# Recognizing a mixed helical surface on a WHG domain

A surface that mixes hydrocarbon with charge asks two things of a partner: cover the nonpolar side chains, and compensate any polar group that loses its water in the process. The site considered here, on a WHG domain-containing protein from an unclassified Leptolyngbya, poses this problem with phenylalanines, leucines, serines and acidic residues spread over helices and neighboring loops. Its partner is a helical minibinder of 79 residues.

Target sequence: MTPPQVLLSAHATRNFARSYPARYSSIMHYPMRPSDPQEAEIIQESLHLFQEFLQLYGLNDDALIDVMRMVNAAIYGFITREQLELMTLDRSSDMSYEVMLEALLVAIARSSGS

Starting binder: SSSEDLRRFKARYEAVEDEIEPKYALLFEVMFGIAKEALALADEGNKKAKKLLKKLKKLLDKILNYIEKVVARKRAAAQ

Modelled complex:
Amino acid sequence: MTPPQVLLSAHATRNFARSYPARYSSIMHYPMRPSDPQEAEIIQESLHLFQEFLQLYGLNDDALIDVMRMVNAAIYGFITREQLELMTLDRSSDMSYEVMLEALLVAIARSSGS
Amino acid sequence: SSSEDLRRFKARYEAVEDEIEPKYALLFEVMFGIAKEALALADEGNKKAKKLLKKLKKLLDKILNYIEKVVARKRAAAQ
Repeated sequence: MTPPQVLLSAHATRNFARSYPARYSSIMHYPMRPSDPQEAEIIQESLHLFQEFLQLYGLNDDALIDVMRMVNAAIYGFITREQLELMTLDRSSDMSYEVMLEALLVAIARSSGS
Repeated sequence: SSSEDLRRFKARYEAVEDEIEPKYALLFEVMFGIAKEALALADEGNKKAKKLLKKLKKLLDKILNYIEKVVARKRAAAQ
């Protein structure tokens, strides 16, 4: 039995980047500038609920910021190396992505448990 | 049910997916993934995840309403 994927939002990000590599690069390399107040509100609420999602793992406020930075850097770095075709060893990048996500969850759990 | 609500949100998104700016497509996909994960945790009895899922469904509706409005304006301008 194959275990279910962890961090479905990270898989959604990777799937988007694989389907639309130029669009992903454009989003990630340029600051988002809301065009109206409704868009700005949606962006802010999305950020807030993403933070609440991470808090399900028991993180305090200080650890939350550090974890968000760690997760974002790891996902961005993996996807970027994958898009640059820098993963040339004979090993599935799908498996490596899961290893990375599992390690992130372990780190998240240790940050909350002190 | 929340599972049916998420399926309906996905269907609304797919109806306009090709006409929206890439940043909104990524935003929806990420927040939808979080909502599916919150649903799984809520089904396991996690009360915090259940409360979060209610907020996520409201947000997904807001994202879709905004996207659909932008698409409607774009279609009207092309006539």

Every structure described here, like every gain, loss or tie, is a computational estimate and not a measurement.

In the starting model, the binder's second helix runs from target F16, R23 and E39 to target F53 and the loop at L7. Its third helix lies along target I42, E45, S46, L49 and E52. Each round applies several edits to the incumbent, the best design so far, so an outcome belongs to the whole set and any explanation is an inference. Edits always refer to binder positions.

## The target helix from E39 to L56

Round 1 introduces L27N/I34L/K48H, and the mutant looks like an improvement in predicted binding. On the second helix, binder L27 only grazes target I42 and S46, whereas N27 forms a hydrogen bond to S46. Binder L34 keeps the contacts of I34 with target F50 and F53 but leaves S9, and position 48 remains at the margin of target L56. Pairing an amide with the serine hydroxyl is a plausible source of the gain. All three edits are carried forward.

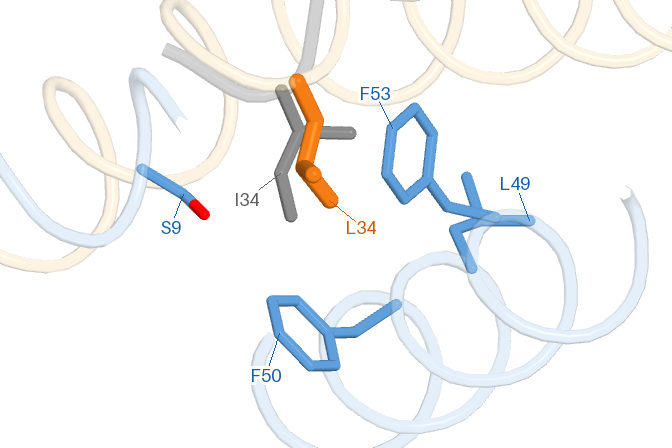
I34L beside target S9, L49, F50 and F53, with the old side chain in gray, the new one in orange and target residues in blue. In every panel, a dashed line is a polar contact in that particular model; the text goes by what most predictions agree on, which may be fewer bonds.

In round 2, the predicted affinity conferred by K23Q/H48E/A49F trails that of the incumbent. Binder K23 lies against target I27 and M32 and forms a salt bridge with E39; the neutral Q23 loses the bridge and most of the contact. On the third helix, binder E48 now meets target L56, and F49 reaches target F53, L56 and Y57. The added coverage apparently fails to repay what is lost, and the edits are dropped.

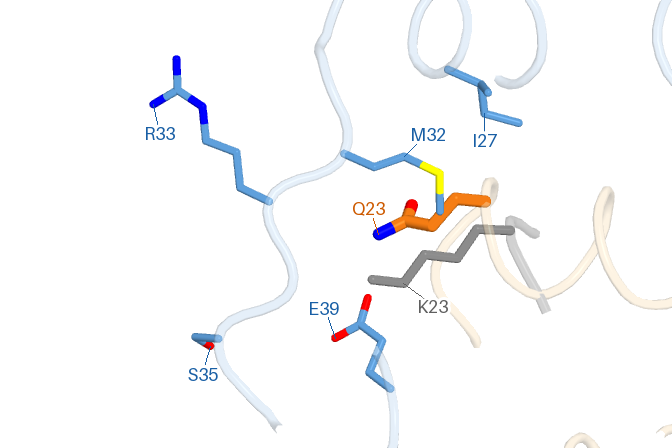
K23Q with target I27, M32 and E39.

After K23N/E29Y/M31Q in round 3, the computed affinity is lower. Binder N23 retains contact with target I27 and M32 but has no salt bridge to E39. Binder Y29, like E29, hardly reaches target A12, and Q31 rests against target S46 as M31 does. The missing positive charge is common to this round and the previous one, making it a reasonable suspect. The incumbent stands.

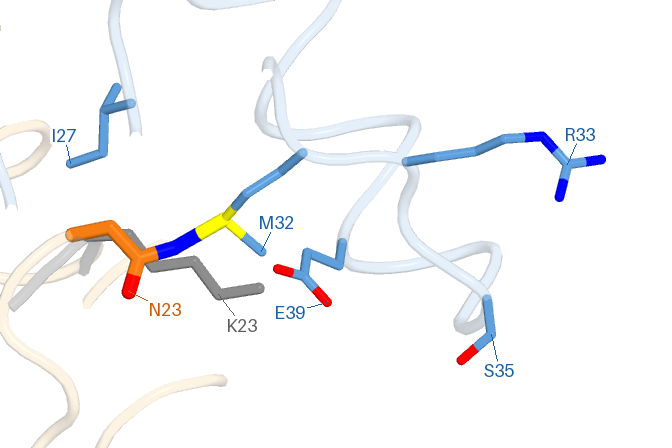
K23N near target I27, M32 and E39.

Round 4 tests E29D/L59R/Y66F, which the model treats as a large step backward. On the third helix, binder Y66 hydrogen-bonds to target D36 and E39. Lacking the hydroxyl, F66 loses those bonds and touches only target Q38 and I42, while the bond from binder K69 to target Q38 also disappears. Binder R59 gains a salt bridge to target E45 but leaves S46, and binder D29 stays peripheral. Depriving the target's carboxylates of a donor may well contribute, and the set is discarded.

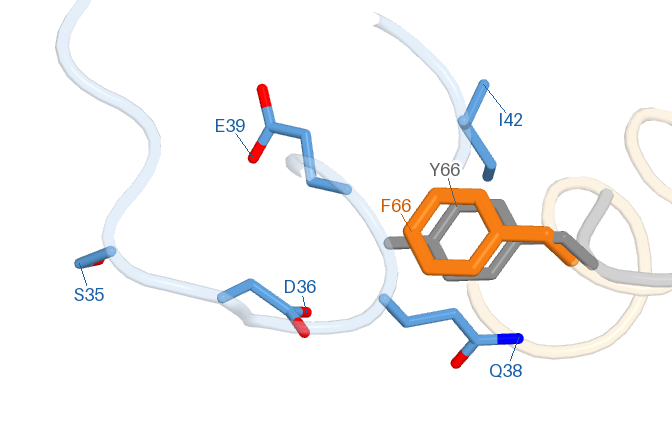
Y66F among target D36, Q38, E39 and I42.

With A38L/L52F/L59F in round 5, modelled affinity falls short of the incumbent's. Binder F52 meets the same target residues as the leucine, F59 adds target I42, and L38 still only skims target F53. Meanwhile binder K55 and L56 lose target L49, and binder E37 loses target F53. The rigid rings may hold their neighbors away from the surface, so that extra bulk buys no better fit. None is kept.

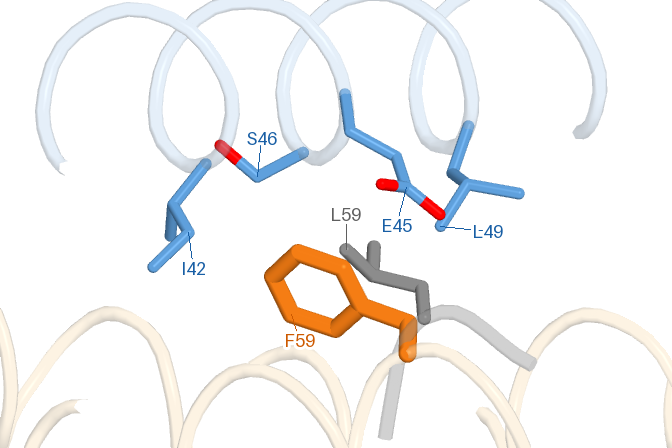
L59F against target I42, E45, S46 and L49.

## The F16 patch and the N-terminal loop of the target

After P22I/L26W in round 6, predicted affinity is lower and the incumbent remains. Binder I22 keeps target F16 but loses target R23. Binder L26 sits against target F16 and I27, whereas the much larger W26 meets target T13 and M28 instead. Farther along the second helix, binder E37 loses its hydrogen bonds to the backbone of target L7 and L8, suggesting that a poor fit at one end of a helix can unsettle the other.

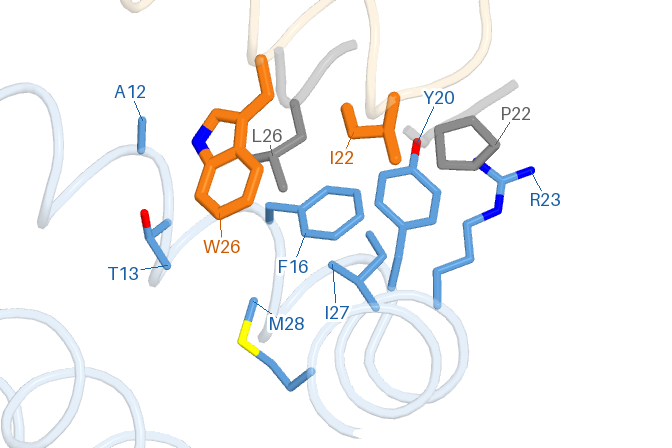
P22I/L26W with target T13, F16, R23, I27 and M28.

Round 7 brings K23R/A38V, a mutant that is predicted to bind better. Binder R23 preserves the lysine's salt bridge to target E39 and its contacts with target I27 and M32. Binder V38 settles against target F53, which alanine scarcely reaches. Since leucine at this position also made little contact, a compact branched shape may suit the ring better than length does. Binder Y66 loses its hydrogen bond to target E39, yet the pair enters the incumbent.

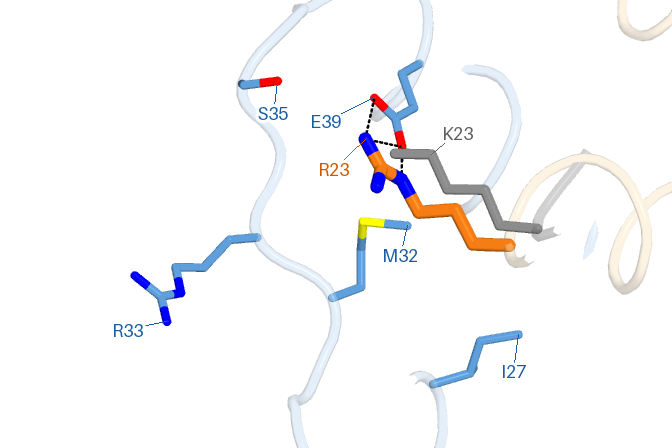
K23R alongside target I27, M32 and E39.

In round 8, the affinity computed for A25G/E37L lies far below the incumbent's. Binder G25 lacks the methyl group that touches target F16, and glycine generally weakens a helix. Binder L37 cannot accept the hydrogen bond that E37 receives from the backbone of target L8; it leaves target L7, L8 and F53 and appears beside L101 and L105. Either change could loosen the second helix's hold, and both are rejected.

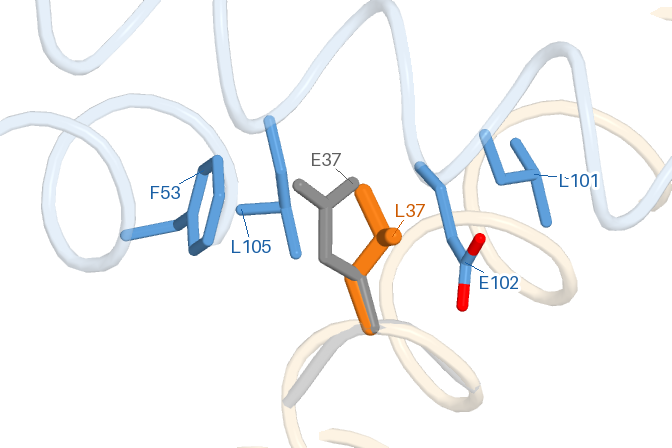
E37L with target F53, L101 and L105, the old binder being laid onto the new pose.

After L26V/E44V/H48N in round 9, the expected affinity is much lower. The shorter binder V26 reaches target F16 but no longer I27. Binder R23 also loses target I27, and binder E37 its bond to target L8, although binder P22 gains target Y20. Positions 44 and 48 have little contact before or after, which points toward position 26 without isolating it. The incumbent is unchanged.

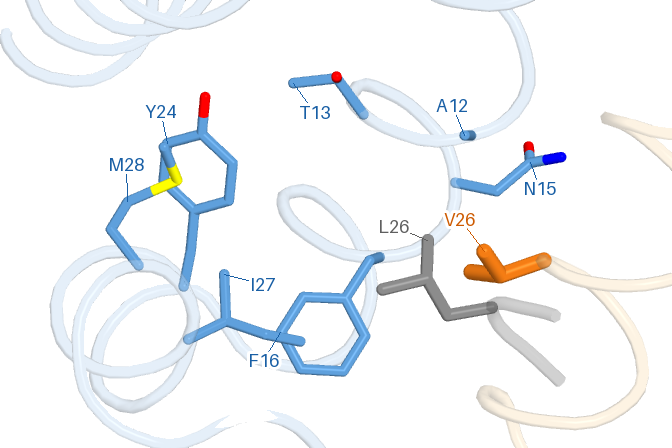
L26V among target T13, F16, Y24 and I27.

Round 10 tries L26I/M31F, and the prediction is a large setback. The direct contacts do not explain it: binder I26 still touches target F16 and I27, and F31 adds target F50 to S46. Elsewhere, binder K55 and K62 gain contact with target glutamates, but binder R23 leaves target I27 and binder E37 loses target F53 and its bond to L8. Altered branching or added bulk may seat the helix differently. Neither edit survives.

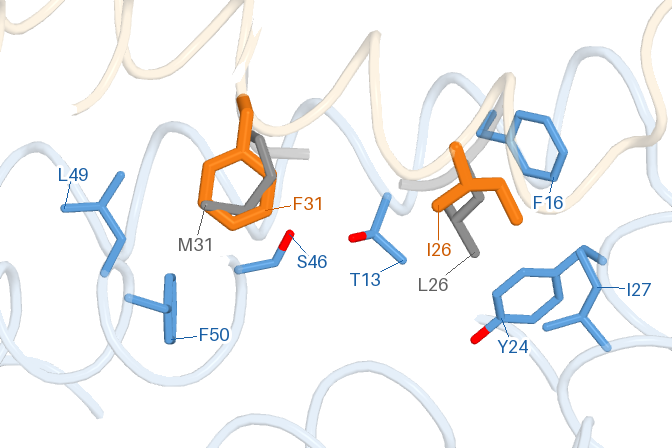
L26I/M31F with target F16, I27, S46 and F50.

In round 11, the predicted affinity conferred by L26S/N27T/L52F trails the incumbent's by a wide margin. The small, polar S26 of the binder makes no lasting contact with the target's nonpolar patch, and T27 lacks the asparagine's hydrogen bond to target S46. Binder F52 adds target L56, but the whole binder shifts and its E37 again loses the bond to target L8. Removing adjacent points of attachment plausibly allows the movement, and the set is dropped.

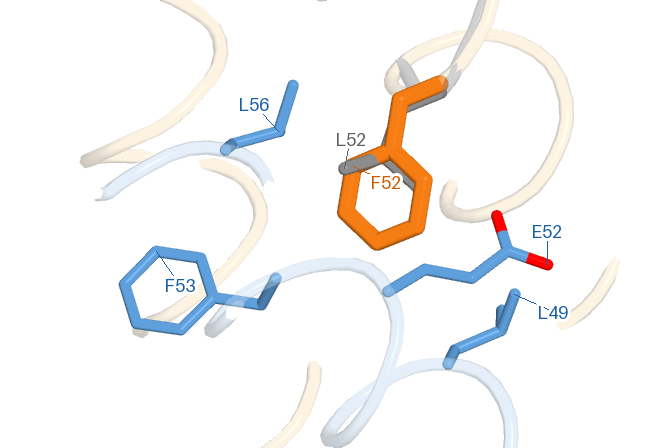
L52F with target L49, E52, F53 and L56, the old binder being superposed on the new pose.

## Target S46 and the polar groups on either side

After Y24D/K36Q/L59H in round 12, modelled affinity is higher. On the third helix, binder H59 retains the leucine's contacts with target E45, S46 and L49, and adds hydrogen bonds to S46 and the backbone of I42. A compact ring with polar nitrogens seems suited to this partly polar spot, where neither arginine nor phenylalanine made such bonds.

The accompanying changes look less favorable. Binder D24 trades a hydrogen bond to target E39 for a nearby like charge, and Q36 largely withdraws from target L8. Binder R23 gains target I43 but loses its salt bridge to E39, so that bridge is evidently dispensable here. All three edits pass into the incumbent, though they need not all help.

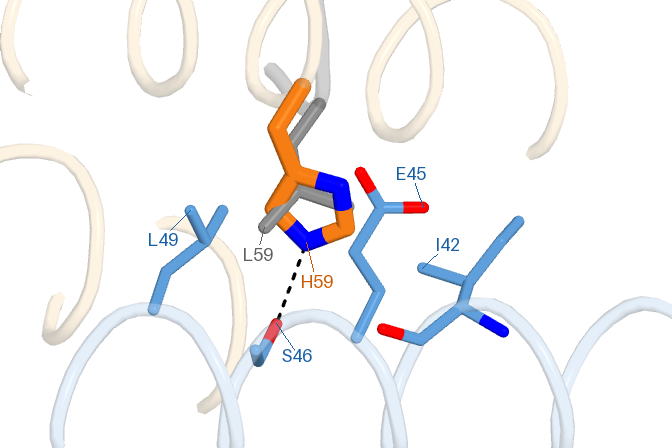
L59H beside target I42, E45, S46 and L49.

Round 13 introduces G33W/E37Y, which looks like a large step backward in predicted binding. Binder W33 brings a bulky ring against target A12, where glycine only skirts target L8 and S9. Binder Y37 touches target Q5 and L8 but gives up F53 and the backbone bonds to L7 and L8. Binder R23 regains its salt bridge to target E39, apparently too little to offset the changes by the loop. The incumbent holds.

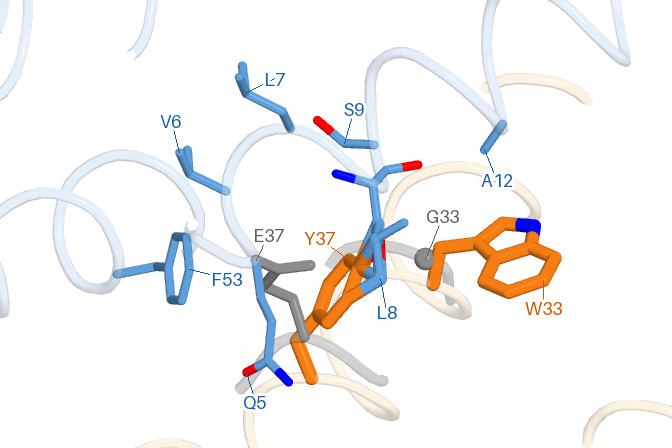
G33W/E37Y with target Q5, L7, L8, A12 and F53.

With V38D/K55M/Y66R in round 14, computed affinity falls far short of the incumbent's. Binder D38 exchanges nonpolar contact with target F53 for a hydrogen bond to Q5, and binder M55 cannot keep the salt bridge to target E52. Binder R66 pairs with target D36 and E39, but of the surface covered by the tyrosine ring it retains only I42. Ion pairs must pay for the water they displace, which may be why the new ones do not compensate. These edits are set aside.

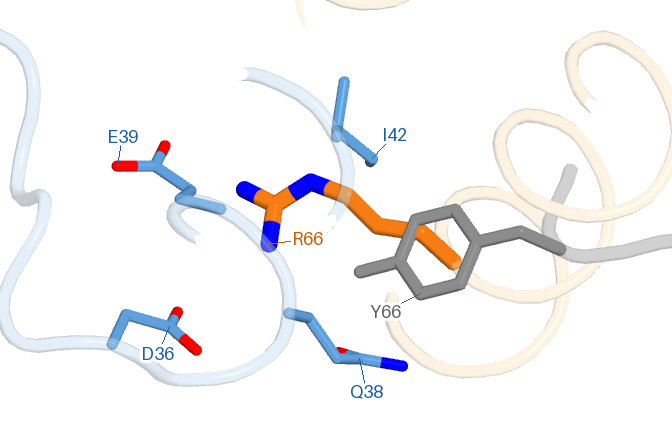
Y66R facing target D36, Q38, E39 and I42.

After R23L/A25L/E37G in round 15, predicted affinity is lower. Binder L23 keeps target I43 and swaps I27 for M32, while binder L25 adds target Y20 to F16. Binder G37 bonds through its backbone to target Q5 but has no carboxylate to offer L7 and L8. Losing that anchor probably outweighs the extra nonpolar contact, and the incumbent stays.

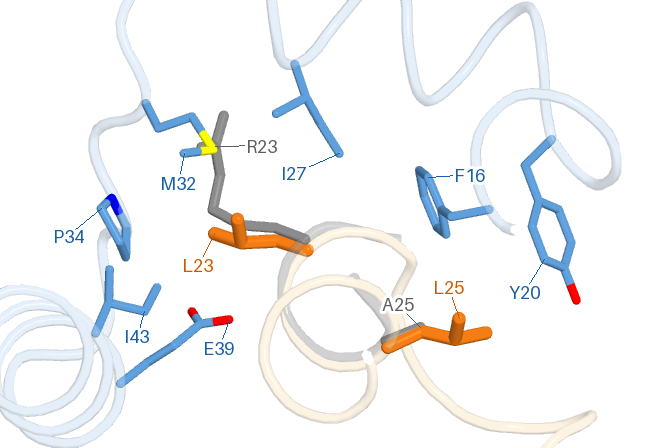
R23L/A25L with target F16, Y20, I27, M32 and I43.

## The rim of the interface

Round 16 tests E17I/E44Q/R73E, and in the model the mutant looks like a wash. On the first helix, binder I17 rests against target Y20, which the glutamate only brushes. Binder positions 44 and 73 have no persistent contact in either form. A modest addition at the edge seems to count for little, and the edits are not adopted.

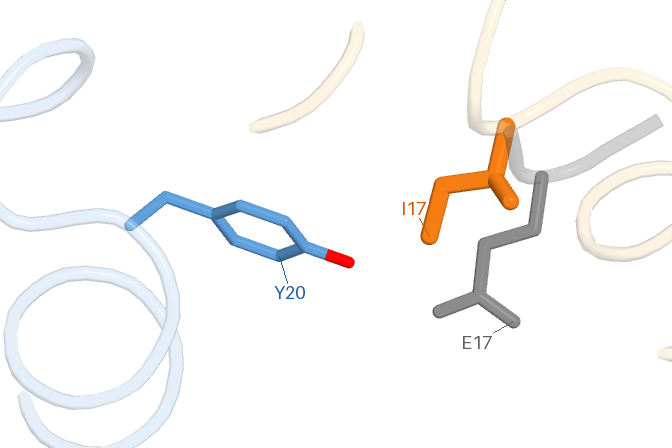
E17I next to target Y20.

In round 17, the predicted affinity conferred by E17I/K54E roughly equals the incumbent's. Binder I17 again meets target Y20, while position 54 stays clear of the target with either charge. The same result with a different companion edit supports the view that this rim contact adds little. The incumbent is retained.

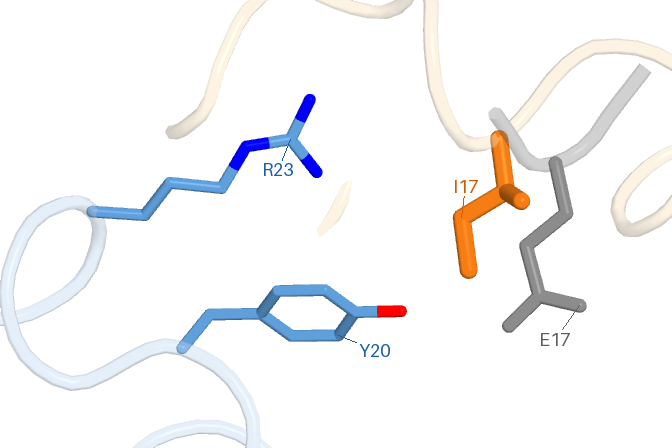
E17I with target Y20 and R23.

After V30L/E37N/K62W in round 18, the expected affinity is much lower. Binder N37, shorter than glutamate and neutral, bonds to the backbone of target Q5 instead of L7 and L8, and loses F53. Binder W62 spreads over target E41, I42 and E45 but forfeits the salt bridge to E45, and binder L30 remains marginal. Both lost charges could contribute, and the set is rejected.

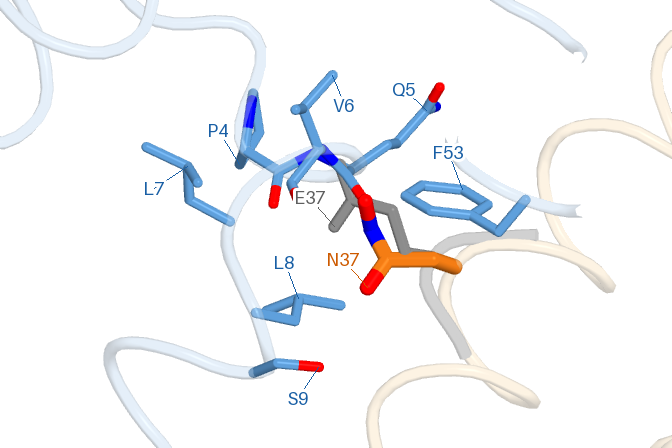
E37N near target Q5, L7, L8 and F53.

## The interface as a whole

The best design is the incumbent from round 12, which carries K23R/Y24D/L27N/I34L/K36Q/A38V/K48H/L59H. It is predicted to bind far better than the starting design, and its interface is modelled with confidence.

Final binder: SSSEDLRRFKARYEAVEDEIEPRDALNFEVMFGLAQEVLALADEGNKHAKKLLKKLKKHLDKILNYIEKVVARKRAAAQ

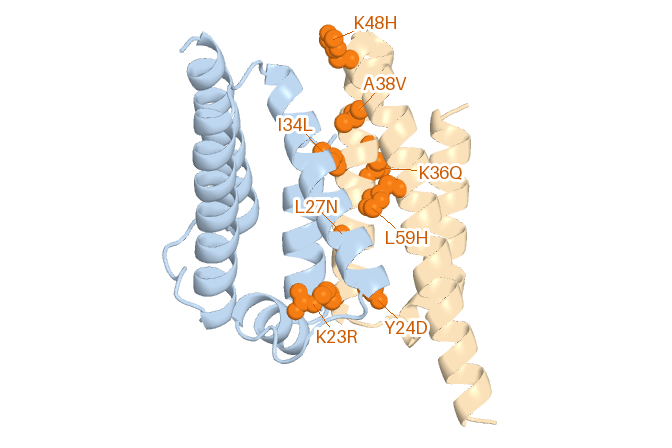
The whole final complex, with the target in pale blue, the binder in pale orange and side chains that differ from the start as orange spheres.

On the binder's second helix, the predictions favor glutamate at 37, accepting hydrogen bonds from the backbone of target L7 and L8, and leucine at 26, fitted against target F16 and I27. Every set that replaces either fares worse, although neither is ever changed alone. Moderate aliphatic side chains at binder 34, 38 and 52 cover target F53, and a long basic residue at binder 23 lies along target I27.

At the center, the predictions favor compact hydrogen-bonding partners for target S46, as binder N27 and H59 provide. Along the third helix, the preferred designs keep K55 and K62 opposite target E52 and E45, and Y66, which offers a ring to target I42 and a hydroxyl to D36.

The models argue against stripping out these polar partners, reshaping binder L26, or adding large aromatic side chains merely to cover more surface, and they show no clear reward for the extra rim contact at binder 17. They favor a binder that covers the target's nonpolar patches with closely fitting side chains and answers its hydroxyl, carboxylate and backbone groups with suitable partners.